# Reading a minibinder's interface with ribosome-binding factor A

The target is ribosome-binding factor A from a Magnetococcales bacterium, possibly just one domain of it. Its site combines a helix bearing both greasy and charged side chains, neighboring strands, and the two chain ends.

Target sequence: MKEMSVRQERVAEQIREALGQSLSKGGFKNPLIDGMISIPHVWISPDLRNARVFFTTLNDADQDMTKEVAKALNAEAFRFQQELTKFSRKSTPRLKFIPDEDTARTARIEALFNQIGVGA

Starting minibinder, 71 residues: MRRRPEELHRRAQRLERKFAGSPSQYRELVAAVAGYVDWVLANIDKPEKTYRRALPAYRFLDRSIRILENM

Predicted complex (target, then binder):
């Protein structure tokens, strides 16, 4: 992934923090959107118009559940975008929620090593 | 310059052959490692798929593969 500028990094971190707080507060209609969802990273485009929000859940190894969570988050992306206006007077980016698949896959491999009793 | 990724792919394929007759938990582990190799090769340069840097991913895979190679 190409490095973000200092400005992109600052805006991305502001988005990460704001969305994390919004998720933590709850109040979403869809029960799949709960406080156990975390946002480890946000990437934002150079023009600051599009943000990719990487998320994890409590059970990243459950790929079917992760897909359903992603659908739920993206179906409510406009609502999350509105929450960002409360934390910034600048225009807010369009949001796309993407599962942190690297974390899910590495966690699966580590779990399988543990199951067979091999671990460093 | 994809020489390291191609090496990981070949090693994962060899692991699948090495463990083909093994109990299912070993085959499942090897399949998961091989699947992550394939995923990294396809996606590591795509910012819409991952924010992870290539080198840490290759290091994780190399360590995982070395463990299995030495079993």
């Amino acid at each position: 992934m190409k490095e973000m500028s200092v400005r992109q990094e600052r805006v991305a971190e502001q988005i990460r923090e704001a969305l994390g707080q919004s998720l933590s507060k709850g109040g979403f209609k869809n029960p799949l959107i709960d406080g156990m969802i975390s946002i480890p990273h946000v990437w934002i485009s150079p023009d600051l118009r599009n943000a990719r929000v990487f998320f994890t859940t409590l059970n990243d190894a459950d790929q079917d559940m992760t897909k359903e969570v992603a659908k739920a988050l993206n179906a409510e992306a406009f609502r999350f975008q509105q929450e960002l206006t409360k934390f910034s007077r600048k225009s807010t980016p369009r949001l796309k929620f993407i599962p942190d698949e690297d974390t899910a896959r590495t966690a699966r491999i580590e779990a399988l090593f543990n199951q067979i009793g091999v671990g460093a | 310059m994809r020489r390291r990724p191609e090496e990981l792919h070949r090693r994962a394929q060899r692991l699948e052959r090495k463990f083909a007759g093994s109990p299912s938990q070993y085959r499942e582990l090897v399949a998961a490692v091989a699947g992550y190799v394939d995923w990294v090769l396809a996606n590591i340069d795509k910012p819409e798929k991952t924010y992870r840097r290539a080198l840490p991913a290759y290091r994780f895979l190399d360590r995982s593969i070395r463990i299995l190679e030495n079993m």

All structures and binding effects here are computed and would need confirming by experiment. Each variant is built from and compared with the current lead, initially the starting design. Changes always refer to the binder.

## The loop and the start of helix 3

Problem: What follows from E48R in the loop and Y51N in helix 3?

Solution: Predicted binding is about the same, so the current lead stays. Arg48 adds packing on target Trp43 but sits near the like charge of target Arg52. Asn51 gives up tyrosine's broad packing and its hydrogen bond to target Asp100, at surprisingly little net cost.

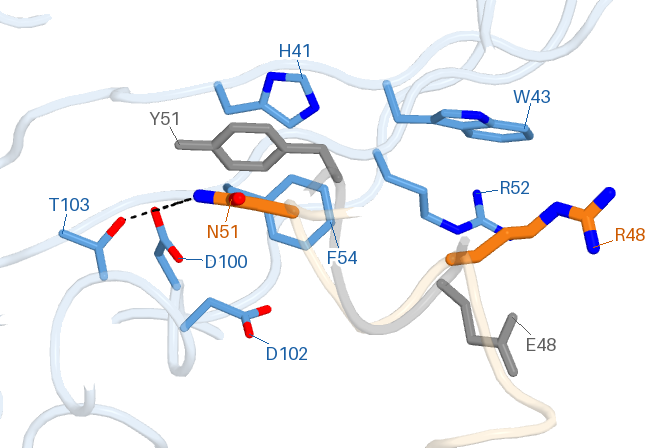
Y51N and E48R near target His41, Trp43, Arg52 and Asp100, with old side chains gray, new ones orange and target residues blue. In every panel, a dashed line is a polar contact in that particular model; some don't hold up in repeat predictions, and the text doesn't count them.

Problem: How does loop change T50F fare with I67F in helix 3?

Solution: The variant is predicted to bind about as well and is not kept. Phe50 replaces a hydrogen bond to target Asp102 with packing, while Phe67 reaches target Val118 as well as Phe113. Gain and loss may cancel.

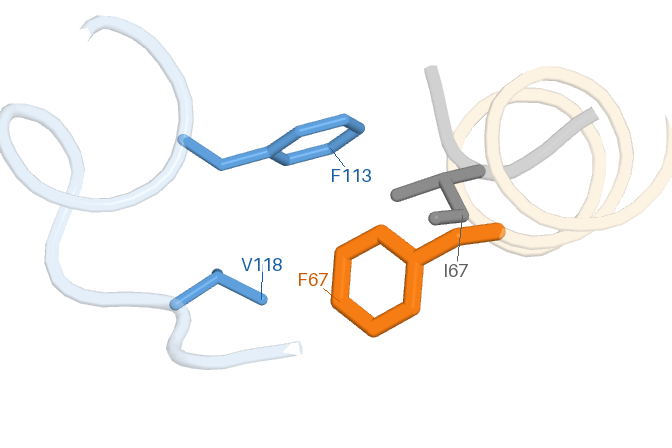
I67F beside target Phe113 and Val118.

Problem: What about P47Y in the loop with L68M in helix 3?

Solution: This pair is predicted to bind worse. Tyr47 hydrogen-bonds to target Asp102 where proline hardly made contact, and Met68 keeps leucine's packing on target Phe113. However, the binder shifts, and its Trp39, Glu48 and Tyr51 each lose a contact.

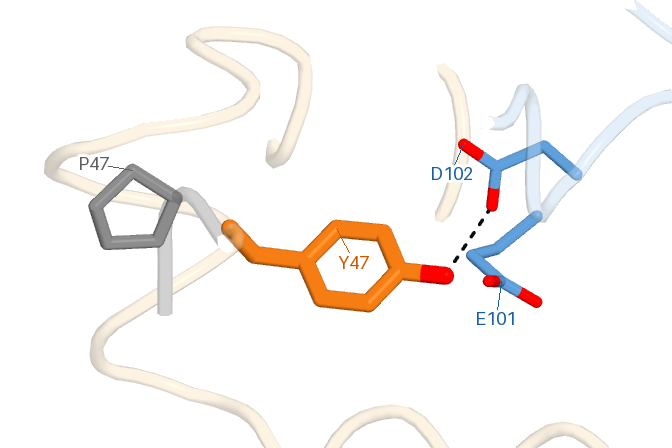
P47Y near target Glu101 and Asp102, with the old binder laid onto the new pose.

## The two contacting helices

Problem: What happens when L29F in helix 2 accompanies P47A?

Solution: The variant is predicted to bind worse. Phe29 adds target Ile109 to leucine's partners, Leu112, Phe113 and Ile116, but Ala47 makes no lasting contact and binder Tyr51 leaves target Asp100. Either a bulkier residue 29 or a looser loop could be responsible.

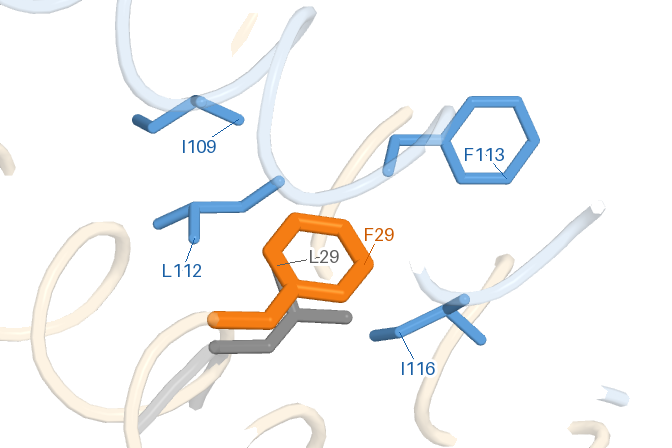
L29F among target Ile109, Leu112, Phe113 and Ile116.

Problem: How do Q25E and L29E affect helix 2?

Solution: The variant is predicted to bind far worse, with no reliable placement on the target. Both original residues lay against target Ile116, and Leu29 also met Leu112 and Phe113. Charges on this greasy patch are probably costly to strip of water.

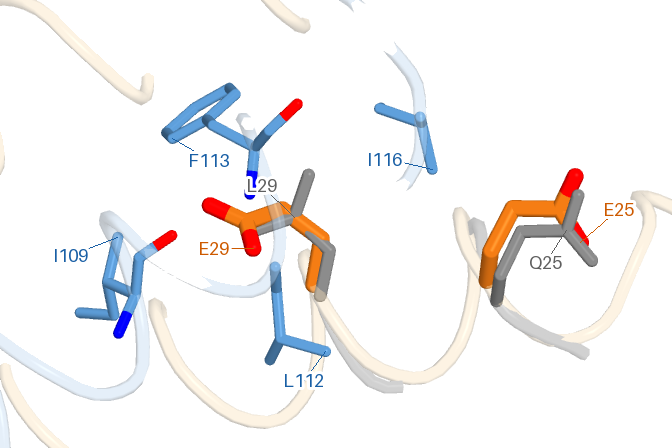
L29E and Q25E near target Leu112, Phe113 and Ile116, with the variant laid onto the earlier pose.

Problem: Farther along helix 2, what do Y36R and W39Y do?

Solution: Together they are predicted to bind far worse, leaving the pose uncertain. Tyr36 and Trp39 hydrogen-bonded to target Asp102 and Glu101, respectively, and both lay against Arg105. Binder Arg36 might repel that arginine, though the pairing prevents assigning blame.

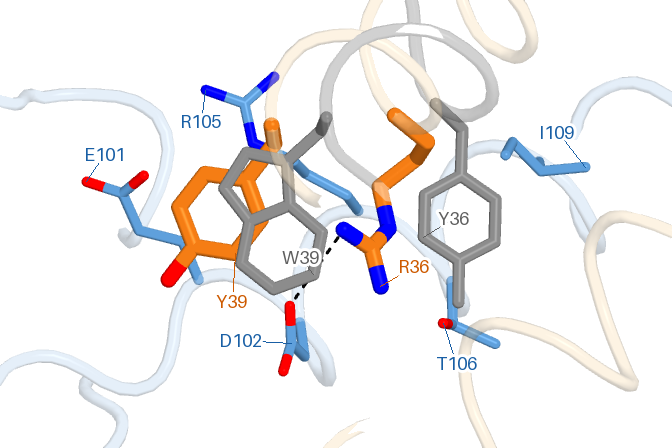
Y36R and W39Y near target Glu101, Asp102 and Arg105.

Problem: What results from F60M and S64D in helix 3?

Solution: Predicted binding holds about level, and the current lead stays. Met60 retains target Thr106 but loses Ile109 and Glu110, while Asp64 touches target Phe113 as serine did. This edge of the interface seems forgiving.

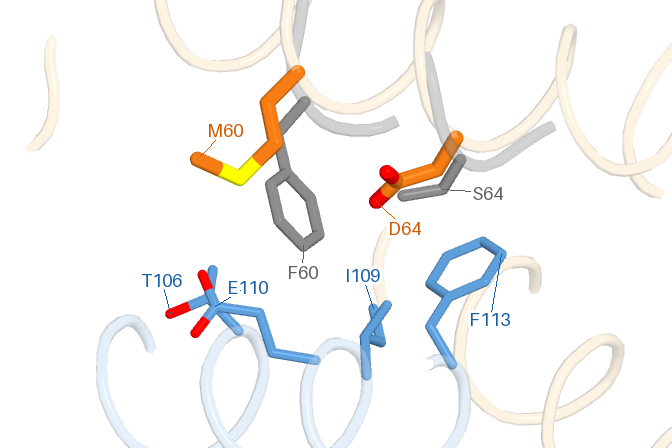
F60M and S64D beside target Thr106, Ile109, Glu110 and Phe113.

Problem: How does L29P alone fare in helix 2?

Solution: It is predicted to bind better and becomes the current lead. Pro29 keeps target Leu112 and Phe113 but releases Ile116. Meanwhile, binder Pro47 and Glu48 settle on target Trp43, Glu48 forms a salt bridge with target Arg52, and binder Tyr51 leaves target His41 and Phe54. Proline can bend a helix, so it may reseat the binder.

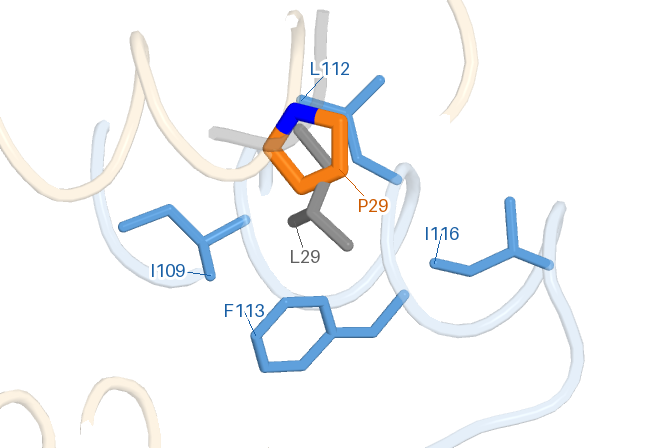
L29P beside target Leu112, Phe113 and Ile116.

Problem: What follows from P5F in helix 1 with P29V?

Solution: The variant is predicted to bind worse. Residue 5 has no stable target contact either way, and Val29 touches target Leu112 and Phe113 just as proline does. These contacts do not explain the drop; backbone shape might.

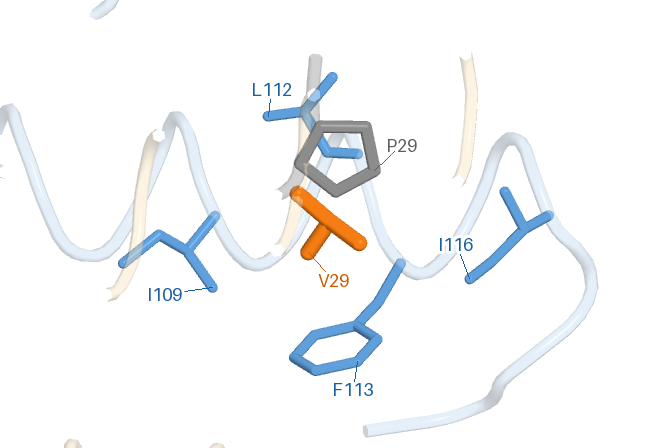
P29V beside target Leu112 and Phe113.

Problem: What is the effect of P47E with I67Q?

Solution: This combination is predicted to bind worse. Gln67 preserves packing on target Phe113 and Val118 and adds a hydrogen bond to the Gly119 backbone. But Glu47 loses proline's contact with target Trp43, and binder Glu48 leaves Trp43 and Phe54, which may outweigh that gain.

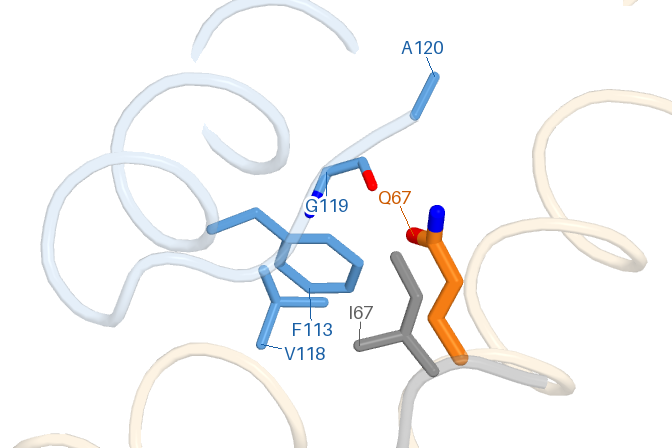
I67Q near target Phe113, Val118 and Gly119.

Problem: What does V33I do in helix 2?

Solution: It is predicted to bind worse. Both side chains rest on target Ile109, yet binder Pro47 loses target Trp43 and binder Glu48 loses its salt bridge to target Arg52. The extra carbon may nudge the binder enough to disturb its loop.

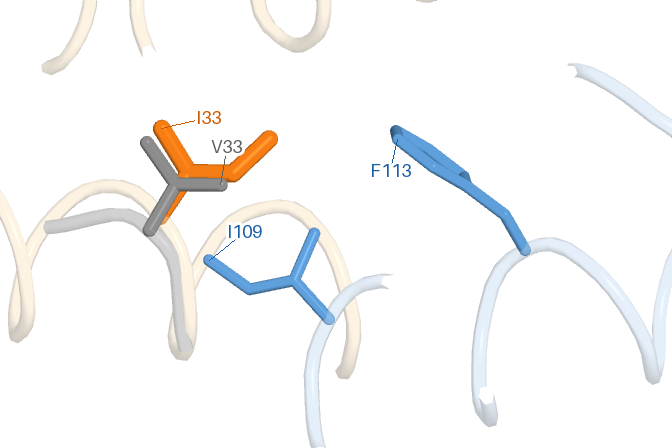
V33I near target Ile109 and Phe113.

## Around the loop and its flanking helices

Problem: How do Y51E and F60I fare in helix 3?

Solution: The variant is predicted to bind far worse. In the current lead, Tyr51 makes a backbone hydrogen bond to target Glu3, whereas Glu51 only grazes target Met1 and Lys2. Ile60 keeps target Thr106 but loses Ile109 and Glu110. The binder's loop also leaves target Trp43; neither change can be singled out.

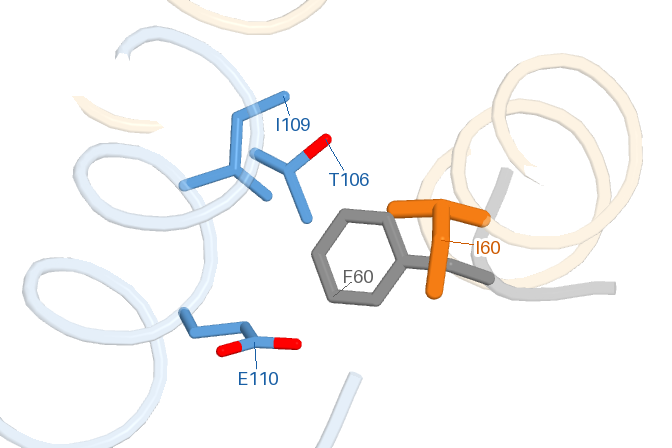
F60I near target Thr106, Ile109 and Glu110.

Problem: And Y51F by itself?

Solution: Removing the hydroxyl gives a variant predicted to bind worse. Phe51 merely brushes target His41, and binder residues 50 and 51 both lose target Glu3. The lost hydrogen bond involved backbone, so the hydroxyl's role may be indirect.

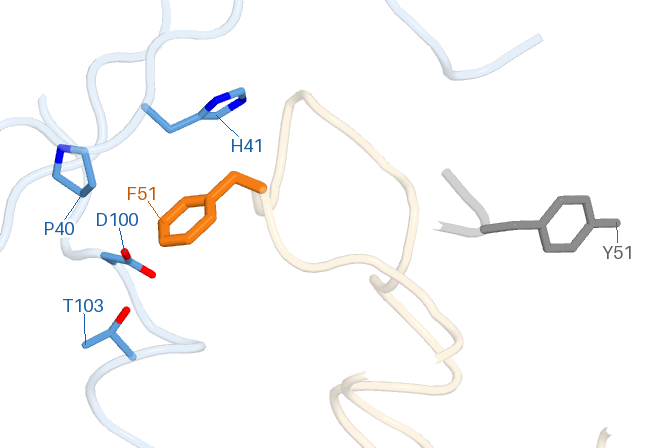
Y51F near target Pro40, His41 and Asp100, with the old binder laid onto the new pose.

Problem: What comes of P47V with R63K in helix 3?

Solution: The pair is predicted to bind far worse. Lys63 reaches target Ala120, where arginine only skimmed Gly119. Val47 loses target Trp43, and binder Glu48 loses both Trp43 and its salt bridge. Proline's rigidity plausibly holds this loop in place.

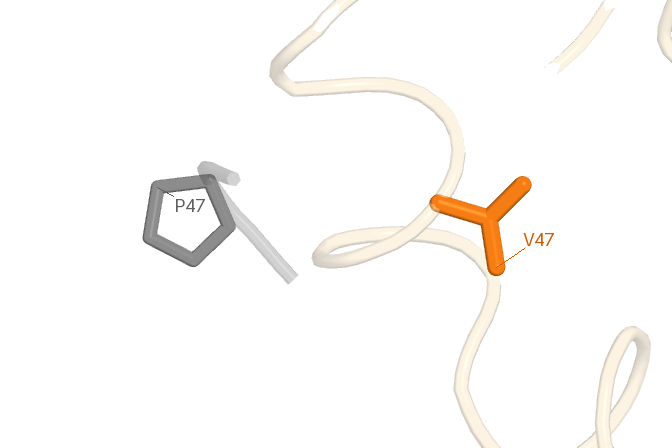
P47V, with the old binder laid onto the new pose and no target residue close enough to draw.

Problem: What happens with W39Y in helix 2 and A54L in helix 3?

Solution: The variant is predicted to bind better and becomes the current lead. Tyr39 keeps target Glu101 and Arg105 but releases Asp102, and Leu54, like alanine, has no lasting target contact. Binder Lys46 and Tyr51 gain backbone hydrogen bonds with target Lys2, and Tyr51 rests on Met1. Either change could promote this fit. Tolerance of Tyr39 here points to Y36R as the likelier problem in their earlier pairing.

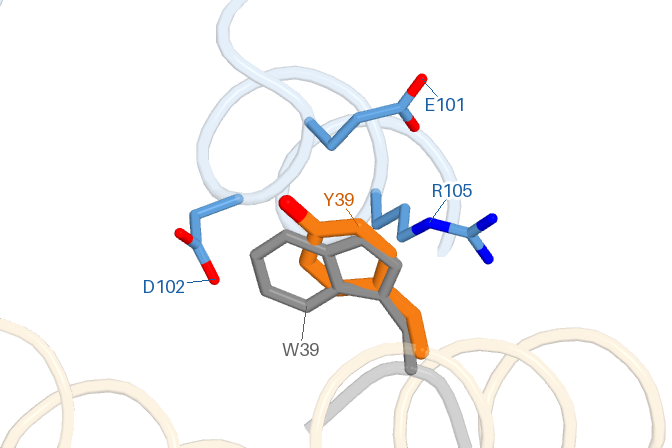
W39Y beside target Glu101, Asp102 and Arg105.

Problem: How does F60M fare alone?

Solution: It is predicted to bind about equally well and is not kept. Met60 holds target Thr106 and Ile109 while losing Glu110, suggesting that an aromatic ring is optional here.

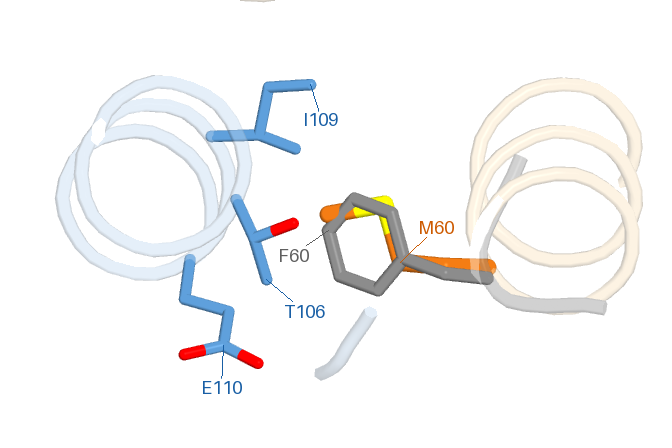
F60M beside target Thr106, Ile109 and Glu110.

## The whole interface

The best design carries L29P, W39Y and A54L. It is predicted to bind far better than the start, with a confidently modelled interface.

Final sequence: MRRRPEELHRRAQRLERKFAGSPSQYREPVAAVAGYVDYVLANIDKPEKTYRRLLPAYRFLDRSIRILENM

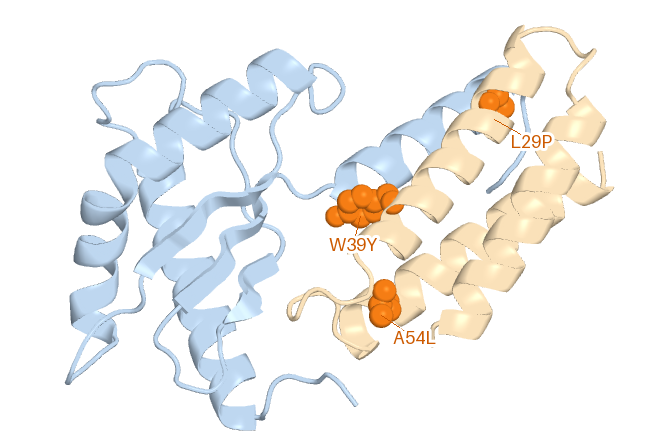
The final complex, with the target pale blue, the binder pale orange and side chains differing from the start as orange spheres.

The predictions favor compact, nonpolar side chains against the target's greasy helix face: binder Pro29 on Leu112 and Phe113, and Val33 on Ile109. Binder Ile67 and Leu68 also cover target Phe113, while position 60 accepts phenylalanine or methionine. Aromatic residues at binder positions 36 and 39 lie against target Arg105, with Tyr36 hydrogen-bonding to Asp102.

At the loop, the predictions favor Pro47 on target Trp43, an acidic residue 48 facing target Arg52, and Tyr51 along the target's N-terminus. In the final model, binder Arg52 pairs with target Glu9, and binder Arg53 with target Asp100 and Asp102.

Changes to avoid are paired acids at binder positions 25 and 29, extra bulk at 33, Phe51, and probably Arg36. Every replacement of Pro47 is also predicted to bind worse, though each comes with another change. Throughout, a new local contact matters less than how the whole binder sits.